# Substitutions in a nanobody against a DUF2007 domain-containing protein

The starting design is a 125-residue nanobody modelled against a DUF2007 domain-containing protein from Saprospirales. Every structure and outcome here is a computed prediction, unverified by experiment.

Target: MEMETIFISVSELKVMTAMHLLKEAGITAHHINKMDSAHANIFGEIQIIVHKEDEDKARVILQEAEII

Starting design: DVQLVESGGGLVQPGGSLRLSCAASGRTSRIYIMGWFRQAPGKAREFVVAINWNGNTDDAVSLEGRFTISRDNAKNTVYLQINSLRPEDTAVYYCASSPIIGFDRTYYESIYDYWGQGTLVTVSS

The two are predicted to dock like this:
């Protein structure tokens, strides 16, 4: 099943807030410190990934909550 | 899929100004960040400026505020205003879009999944 990165931040607070919102909406989400080398900063970067079929719903949830 | 079409490039005199446009079409619901990059001959492509869905902007400090991005949501179009043009601004200017919500890494080319064909700006000597 294909995963899609929808959010990248160096802020643990933003990442955990976003993860909470996605979980409350029933969306399976993971946060990871690395992704493919084309997207990665060396250290301290956290990415949220979701299943591709959920990506649009997940983005709308974060947009409506004004997660930046 | 997203299509991006740049326009407004051309030949300009040093000290002049130019406004570039980037019209987006297709699956515009995936557009959360719009950015401008440029590539001078023989050089790597470099970040110029970006704007997110919330209206926040981020610009390259080295360009000294001469480049301003704005957005017209009704037309799915972003603009790049270039002021005080210098010969070193000669480059192909590319518009790009990203589906990434966060705004911490706008200068990373790798977050942008759709790119326009570019529009050439030439600043004469």

Numbering is sequential along each chain, not an antibody scheme. The binder's CDR3 lies along the target strand from Thr5 to Ser9, while CDR1 and CDR2 meet the helix bearing target Arg59 and Gln63. Each design is compared with the parent sequence, the best so far. Residues in headings are the binder's.

## Leucine in place of Pro99, phenylalanine in place of Arg105

Pro99's backbone hydrogen-bonds to target Arg59, and Arg105 forms a salt bridge with target Glu45. The resulting design is predicted to be a looser binder than the parent sequence. It has no reliable pose, though lost proline rigidity or lost charge could be responsible.

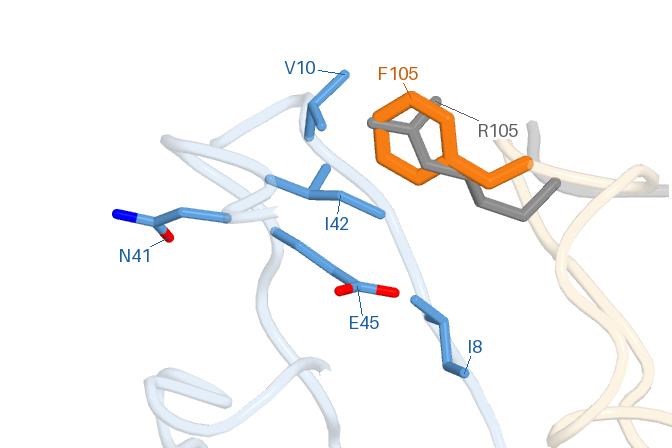
Phenylalanine in place of Arg105 near target Val10 and Glu45, with the old side chain gray, the new orange and target residues blue. Throughout, dashed lines are the polar contacts of just the one model drawn; some don't hold up in repeat predictions, and the text doesn't count them.

## Leucine in place of Trp53, tyrosine in place of Arg105

Trp53 rests against target Gln63 and Glu66, while Arg105 pairs with target Glu45. These substitutions are expected to weaken binding. The binder's placement is uncertain, but leucine offers less surface than tryptophan, and tyrosine cannot form a salt bridge.

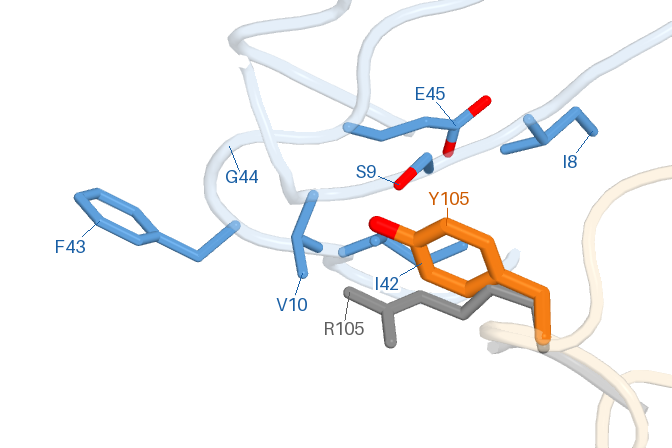
Tyrosine in place of Arg105, near target Val10 and Glu45.

## Asparagine in place of Arg30, arginine in place of Tyr32, glutamate in place of Pro99, tryptophan in place of Asp104

Arg30 pairs with target Glu4 and Glu55, Tyr32 touches target Arg59 and Gln63, and Pro99 bonds to target Arg59. Asp104 hydrogen-bonds to target Ser9 and Val10 and pairs with target Lys14. Predicted affinity goes down. With no dependable pose and so many polar contacts at stake, no single substitution can be blamed.

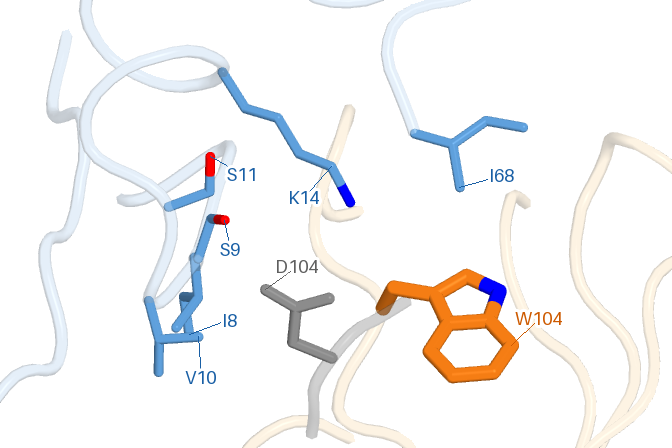
Tryptophan in place of Asp104, laid onto the earlier design's pose near target Ser9 and Lys14.

## Arginine in place of Trp53, phenylalanine in place of Tyr112

Trp53 lies against target Gln63 and Glu66; Tyr112 has no lasting target contact. With both replaced, the modelled binder grips more loosely. Its position is unresolved, so contacts cannot explain why.

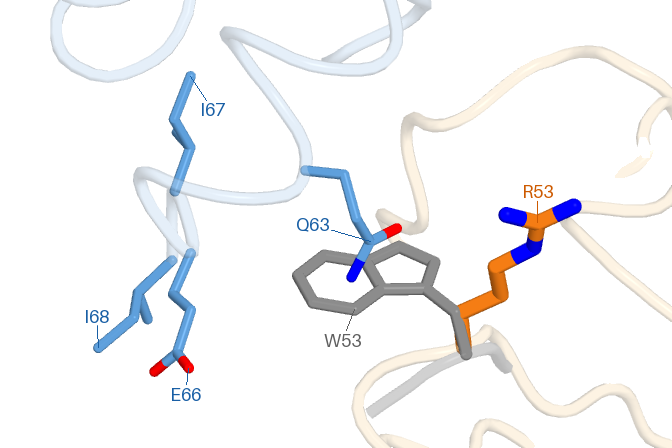
Arginine in place of Trp53, near target Gln63 and Glu66.

## Glycine in place of Arg30, aspartate in place of Gly102

Arg30 bridges to target Glu4 and Glu55, and Gly102 grazes target Phe7, Ile8 and Ile68. This mutant is predicted to bind less avidly. No clear pose emerges, but losing salt bridges or placing a charge among hydrophobic residues could each be costly.

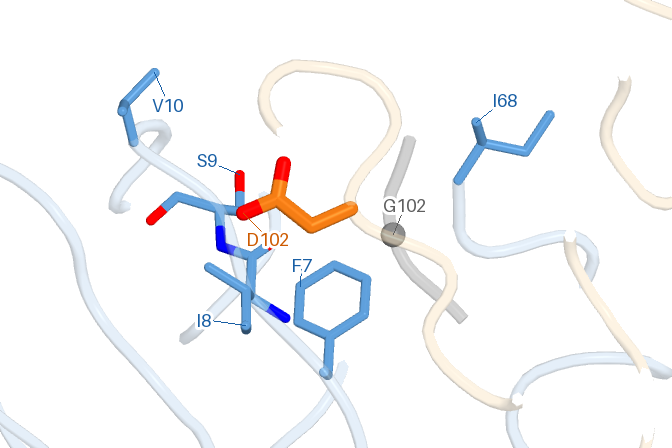
Aspartate in place of Gly102, laid onto the earlier design's pose near target Phe7, Ile8 and Ile68.

## Glycine in place of Ile101, serine in place of Arg105

Ile101 pairs its backbone with target Ile6 and presses against target Phe7 and Arg59; Arg105 reaches target Glu45. This sequence binds more loosely in the model, without a settled pose. Glycine may both remove hydrophobic contact and make the backbone too flexible.

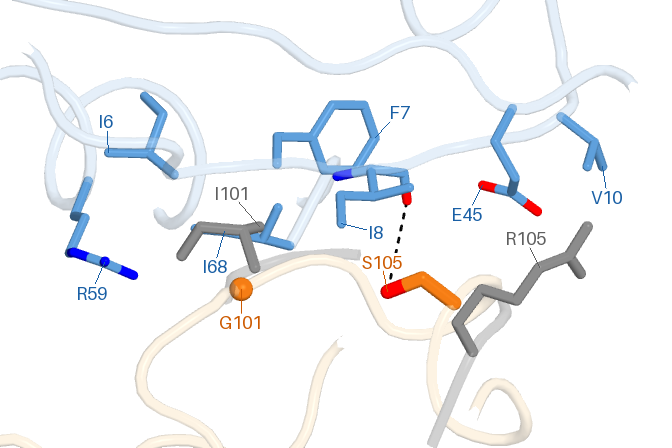
Glycine in place of Ile101 and serine in place of Arg105, near target Phe7 and Glu45.

## Serine in place of Tyr108, glycine in place of Ile111

Tyr108 brushes target Asn41 and Glu45, and Ile111 brushes target Ile8. The design is a weaker predicted binder than the parent sequence and cannot be placed reliably. Such light contacts explain little; these side chains may support the loop's shape.

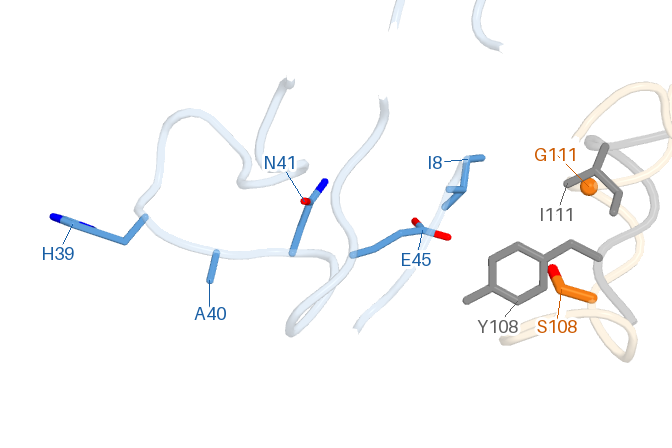
Serine in place of Tyr108 and glycine in place of Ile111, near target Ile8, Asn41 and Glu45.

## Glycine in place of Ile101, glutamate in place of Ser110

Ile101 lies against target Ile6, Phe7 and Arg59, whereas Ser110 has no persistent contact. The pair is expected to weaken binding, and the pose is again uncertain. Glycine at 101 has now fared poorly with different partners, suggesting that the isoleucine matters.

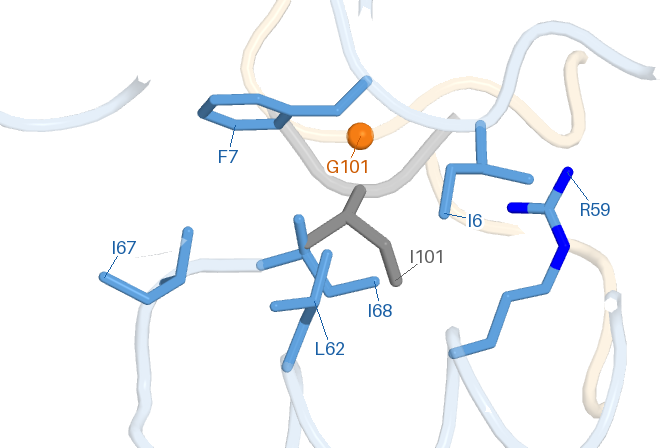
Glycine in place of Ile101, near target Ile6, Phe7 and Arg59.

## Valine in place of Phe103, glycine in place of Ser110

Phe103 only skims target Ile68, and Ser110 makes no regular contact. Predicted affinity goes up, and this design becomes the parent sequence.

Val103 sits against target Ile8, and Gly110 grazes target His39 and Ala40. The binder's Gly102 gains a backbone hydrogen bond with target Ile8, and its Ile101 reaches target Gln63. Valine is compact and favors extended backbones, so it may help CDR3 pair with the strand, although glycine could also contribute.

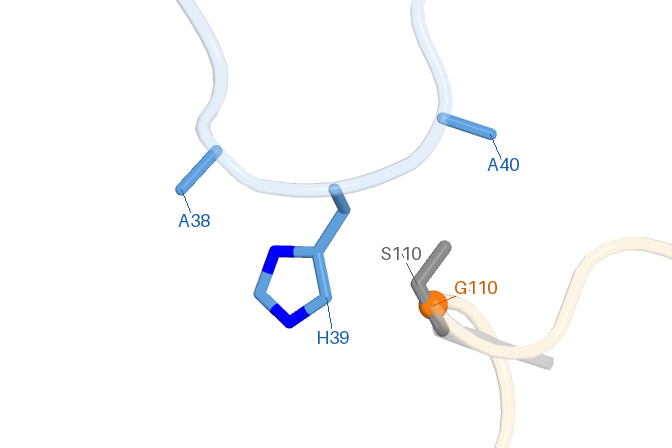
Glycine in place of Ser110, near target His39 and Ala40.

## Valine in place of Gly102, alanine in place of Arg105, phenylalanine in place of Tyr112, arginine in place of Asp113

Gly102 bonds to the backbone of target Ile8. The others, now including Arg105, have no stable target contact. With these substitutions, the modelled binder grips more tightly, and all four carry forward.

The pose shifts. Arg113 forms salt bridges with target Glu4 and Glu55, despite lying near target Arg59. The binder's Arg27 and Arg30 release target Glu55, and Arg30 engages target Asp56. Val102 and Ala105 lightly touch target Ile8, whose backbone now bonds to binder Ile101; Phe112 remains out of contact. Reversing the charge beside an acidic patch plausibly helps, but its effect is not isolated.

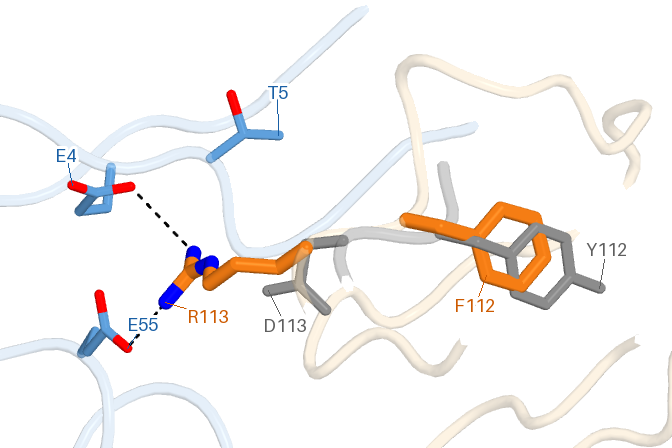
Arginine in place of Asp113 and phenylalanine in place of Tyr112, near target Glu4 and Glu55.

## Tryptophan in place of Tyr32, isoleucine in place of Pro99

Both original residues lie against target Arg59; Pro99's backbone also bonds to it, while Tyr32 hydrogen-bonds to target Gln63. The mutant is predicted to bind far less avidly.

Trp32 keeps the packing but loses the hydrogen bond, and Ile99 retains proline's contacts. Binder Arg113 gives up target Glu55 to binder Arg30. Added bulk or lost rigidity may disturb the fit, though the contacts hardly explain so large a drop.

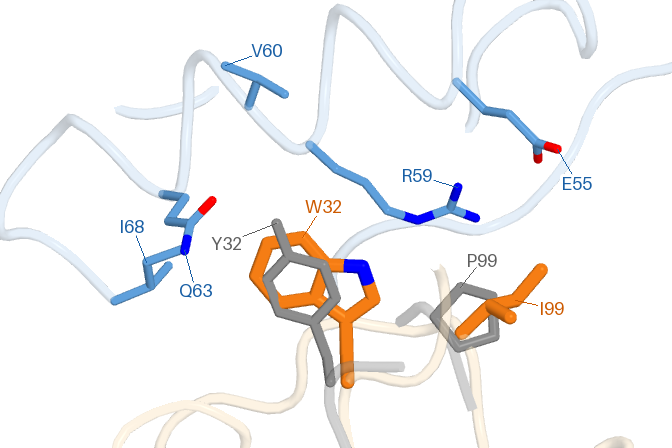
Tryptophan in place of Tyr32 and isoleucine in place of Pro99, near target Arg59 and Gln63.

## Lysine in place of Trp53, asparagine in place of Thr106

Trp53 now rests on target Gln63 and Ile68, and Thr106 grazes target His39. This sequence binds more tightly in the model and becomes the parent sequence.

Lys53 hydrogen-bonds to target Gln63, which binder Ile101 also touches; Asn106 makes no lasting contact. A slender hydrogen-bond donor may suit this spot. Charge alone is a doubtful explanation, since arginine here fared worse, albeit in a different background.

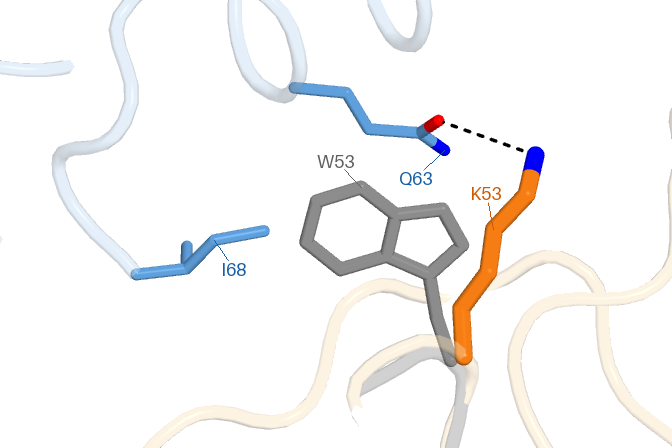
Lysine in place of Trp53, near target Gln63 and Ile68.

## Tyrosine in place of Ile100, tryptophan in place of Val103

Ile100 covers target Thr5 through Ile8. Val103 now touches target Phe7, Lys14 and Ile68 and pairs its backbone with target Ile8. The result is a much looser predicted binder.

Tyr100 loses target Ile6 and Phe7. Trp103 extends to target Thr17, Leu62, Ala65 and Glu66 but forfeits the backbone bond, and binder Lys53 loses its bond to target Gln63. Large rings probably pry the loop off the strand, outweighing their extra reach.

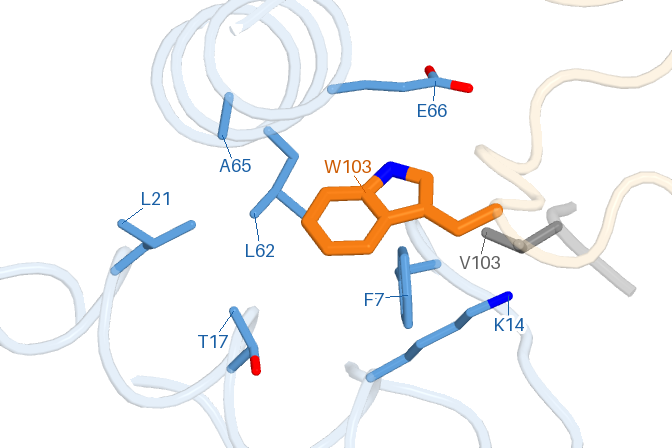
Tryptophan in place of Val103, near target Phe7, Lys14 and Leu62.

## Isoleucine in place of Val102, glycine in place of Arg113

Val102 leans on target Ile8, and Arg113 pairs with target Glu4 and Glu55. These substitutions are expected to weaken binding.

Ile102 only grazes target Ile8, and Gly113 loses the salt bridges, although binder Arg30 picks up target Glu55. Binder Ile100 and Ile111 also lose packing along the strand. Both charge and fit may contribute.

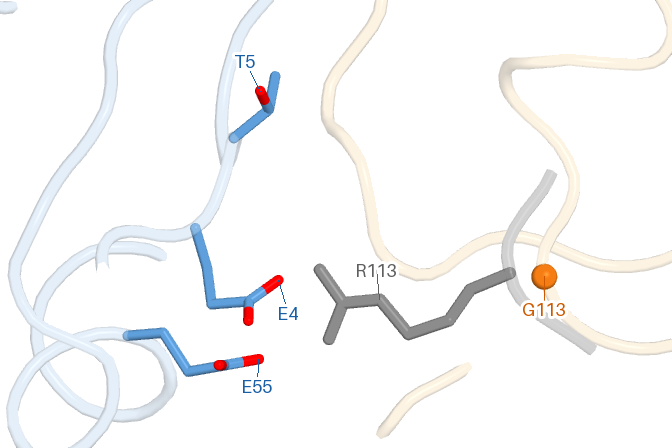
Glycine in place of Arg113, near target Glu4 and Glu55.

## Glutamate in place of Lys53, methionine in place of Arg113

Lys53 hydrogen-bonds to target Gln63, and Arg113 bridges to target Glu4 and Glu55. Predicted affinity goes down.

Glu53 scarcely reaches target Gln63, and Met113 makes no consistent contact. Designs with short and long neutral residues at 113 both fall behind, suggesting that charge matters there, though neither tests it alone.

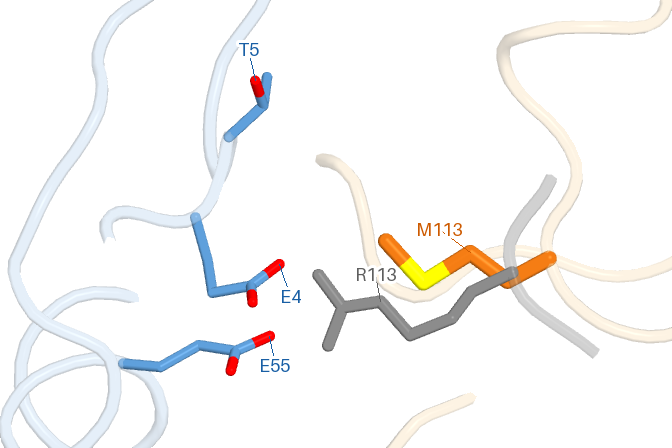
Methionine in place of Arg113, near target Glu4 and Glu55.

## Lysine in place of Asn54, serine in place of Asp104

Asn54 brushes target Ile68. Asp104 hydrogen-bonds to target Ser9 and Val10 and pairs with target Lys14. The modelled binder grips about as tightly as the parent sequence, which is retained.

Lys54 lies against target Ile68 and bonds to its backbone, while Ser104 holds only a backbone bond with target Val10. The gain may offset the lost salt bridge.

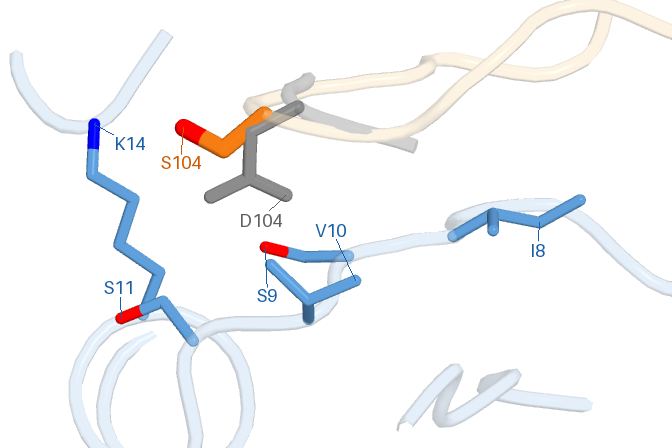
Serine in place of Asp104, near target Ser9, Val10 and Lys14.

## The best design and what the target favors

The best design carries Lys53, Val102, Val103, Ala105, Asn106, Gly110, Phe112 and Arg113. It has a confidently modelled interface and is predicted to bind far better than the starting design.

Final design: DVQLVESGGGLVQPGGSLRLSCAASGRTSRIYIMGWFRQAPGKAREFVVAINKNGNTDDAVSLEGRFTISRDNAKNTVYLQINSLRPEDTAVYYCASSPIIVVDANYYEGIFRYWGQGTLVTVSS

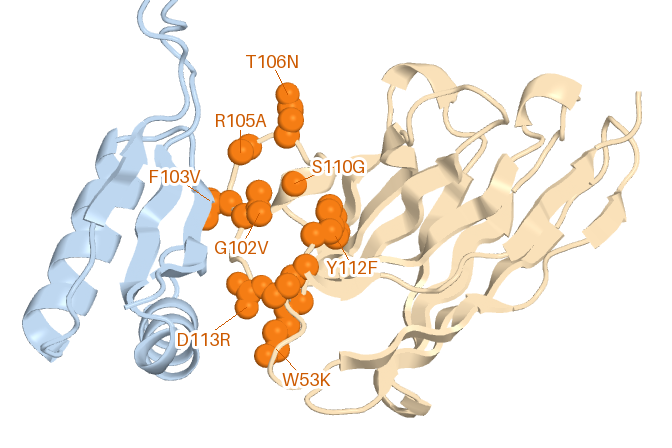
The whole final complex, with the target pale blue, the binder pale orange and side chains that differ from the start as orange spheres.

The predictions favor compact, branched hydrophobic residues at binder positions 100 to 103, along the target strand. Ile101 and Val103 supply backbone bonds there and cover target Phe7 and Ile68, with binder Pro99 against target Arg59.

Around this core, they favor complementary polar groups on the binder: Arg113 for target Glu4 and Glu55, Arg30 for target Asp56, Lys53 for target Gln63, and Tyr108 for target Glu45 and Gln47. Binder Asp104 suits target Ser9 and Lys14 but appears replaceable alongside Lys54.

They disfavor designs with large aromatics at binder positions 100 and 103, glycine at 101, a replacement for Pro99 or a neutral residue at 113. Because every substitution comes with others, these preferences remain inferences.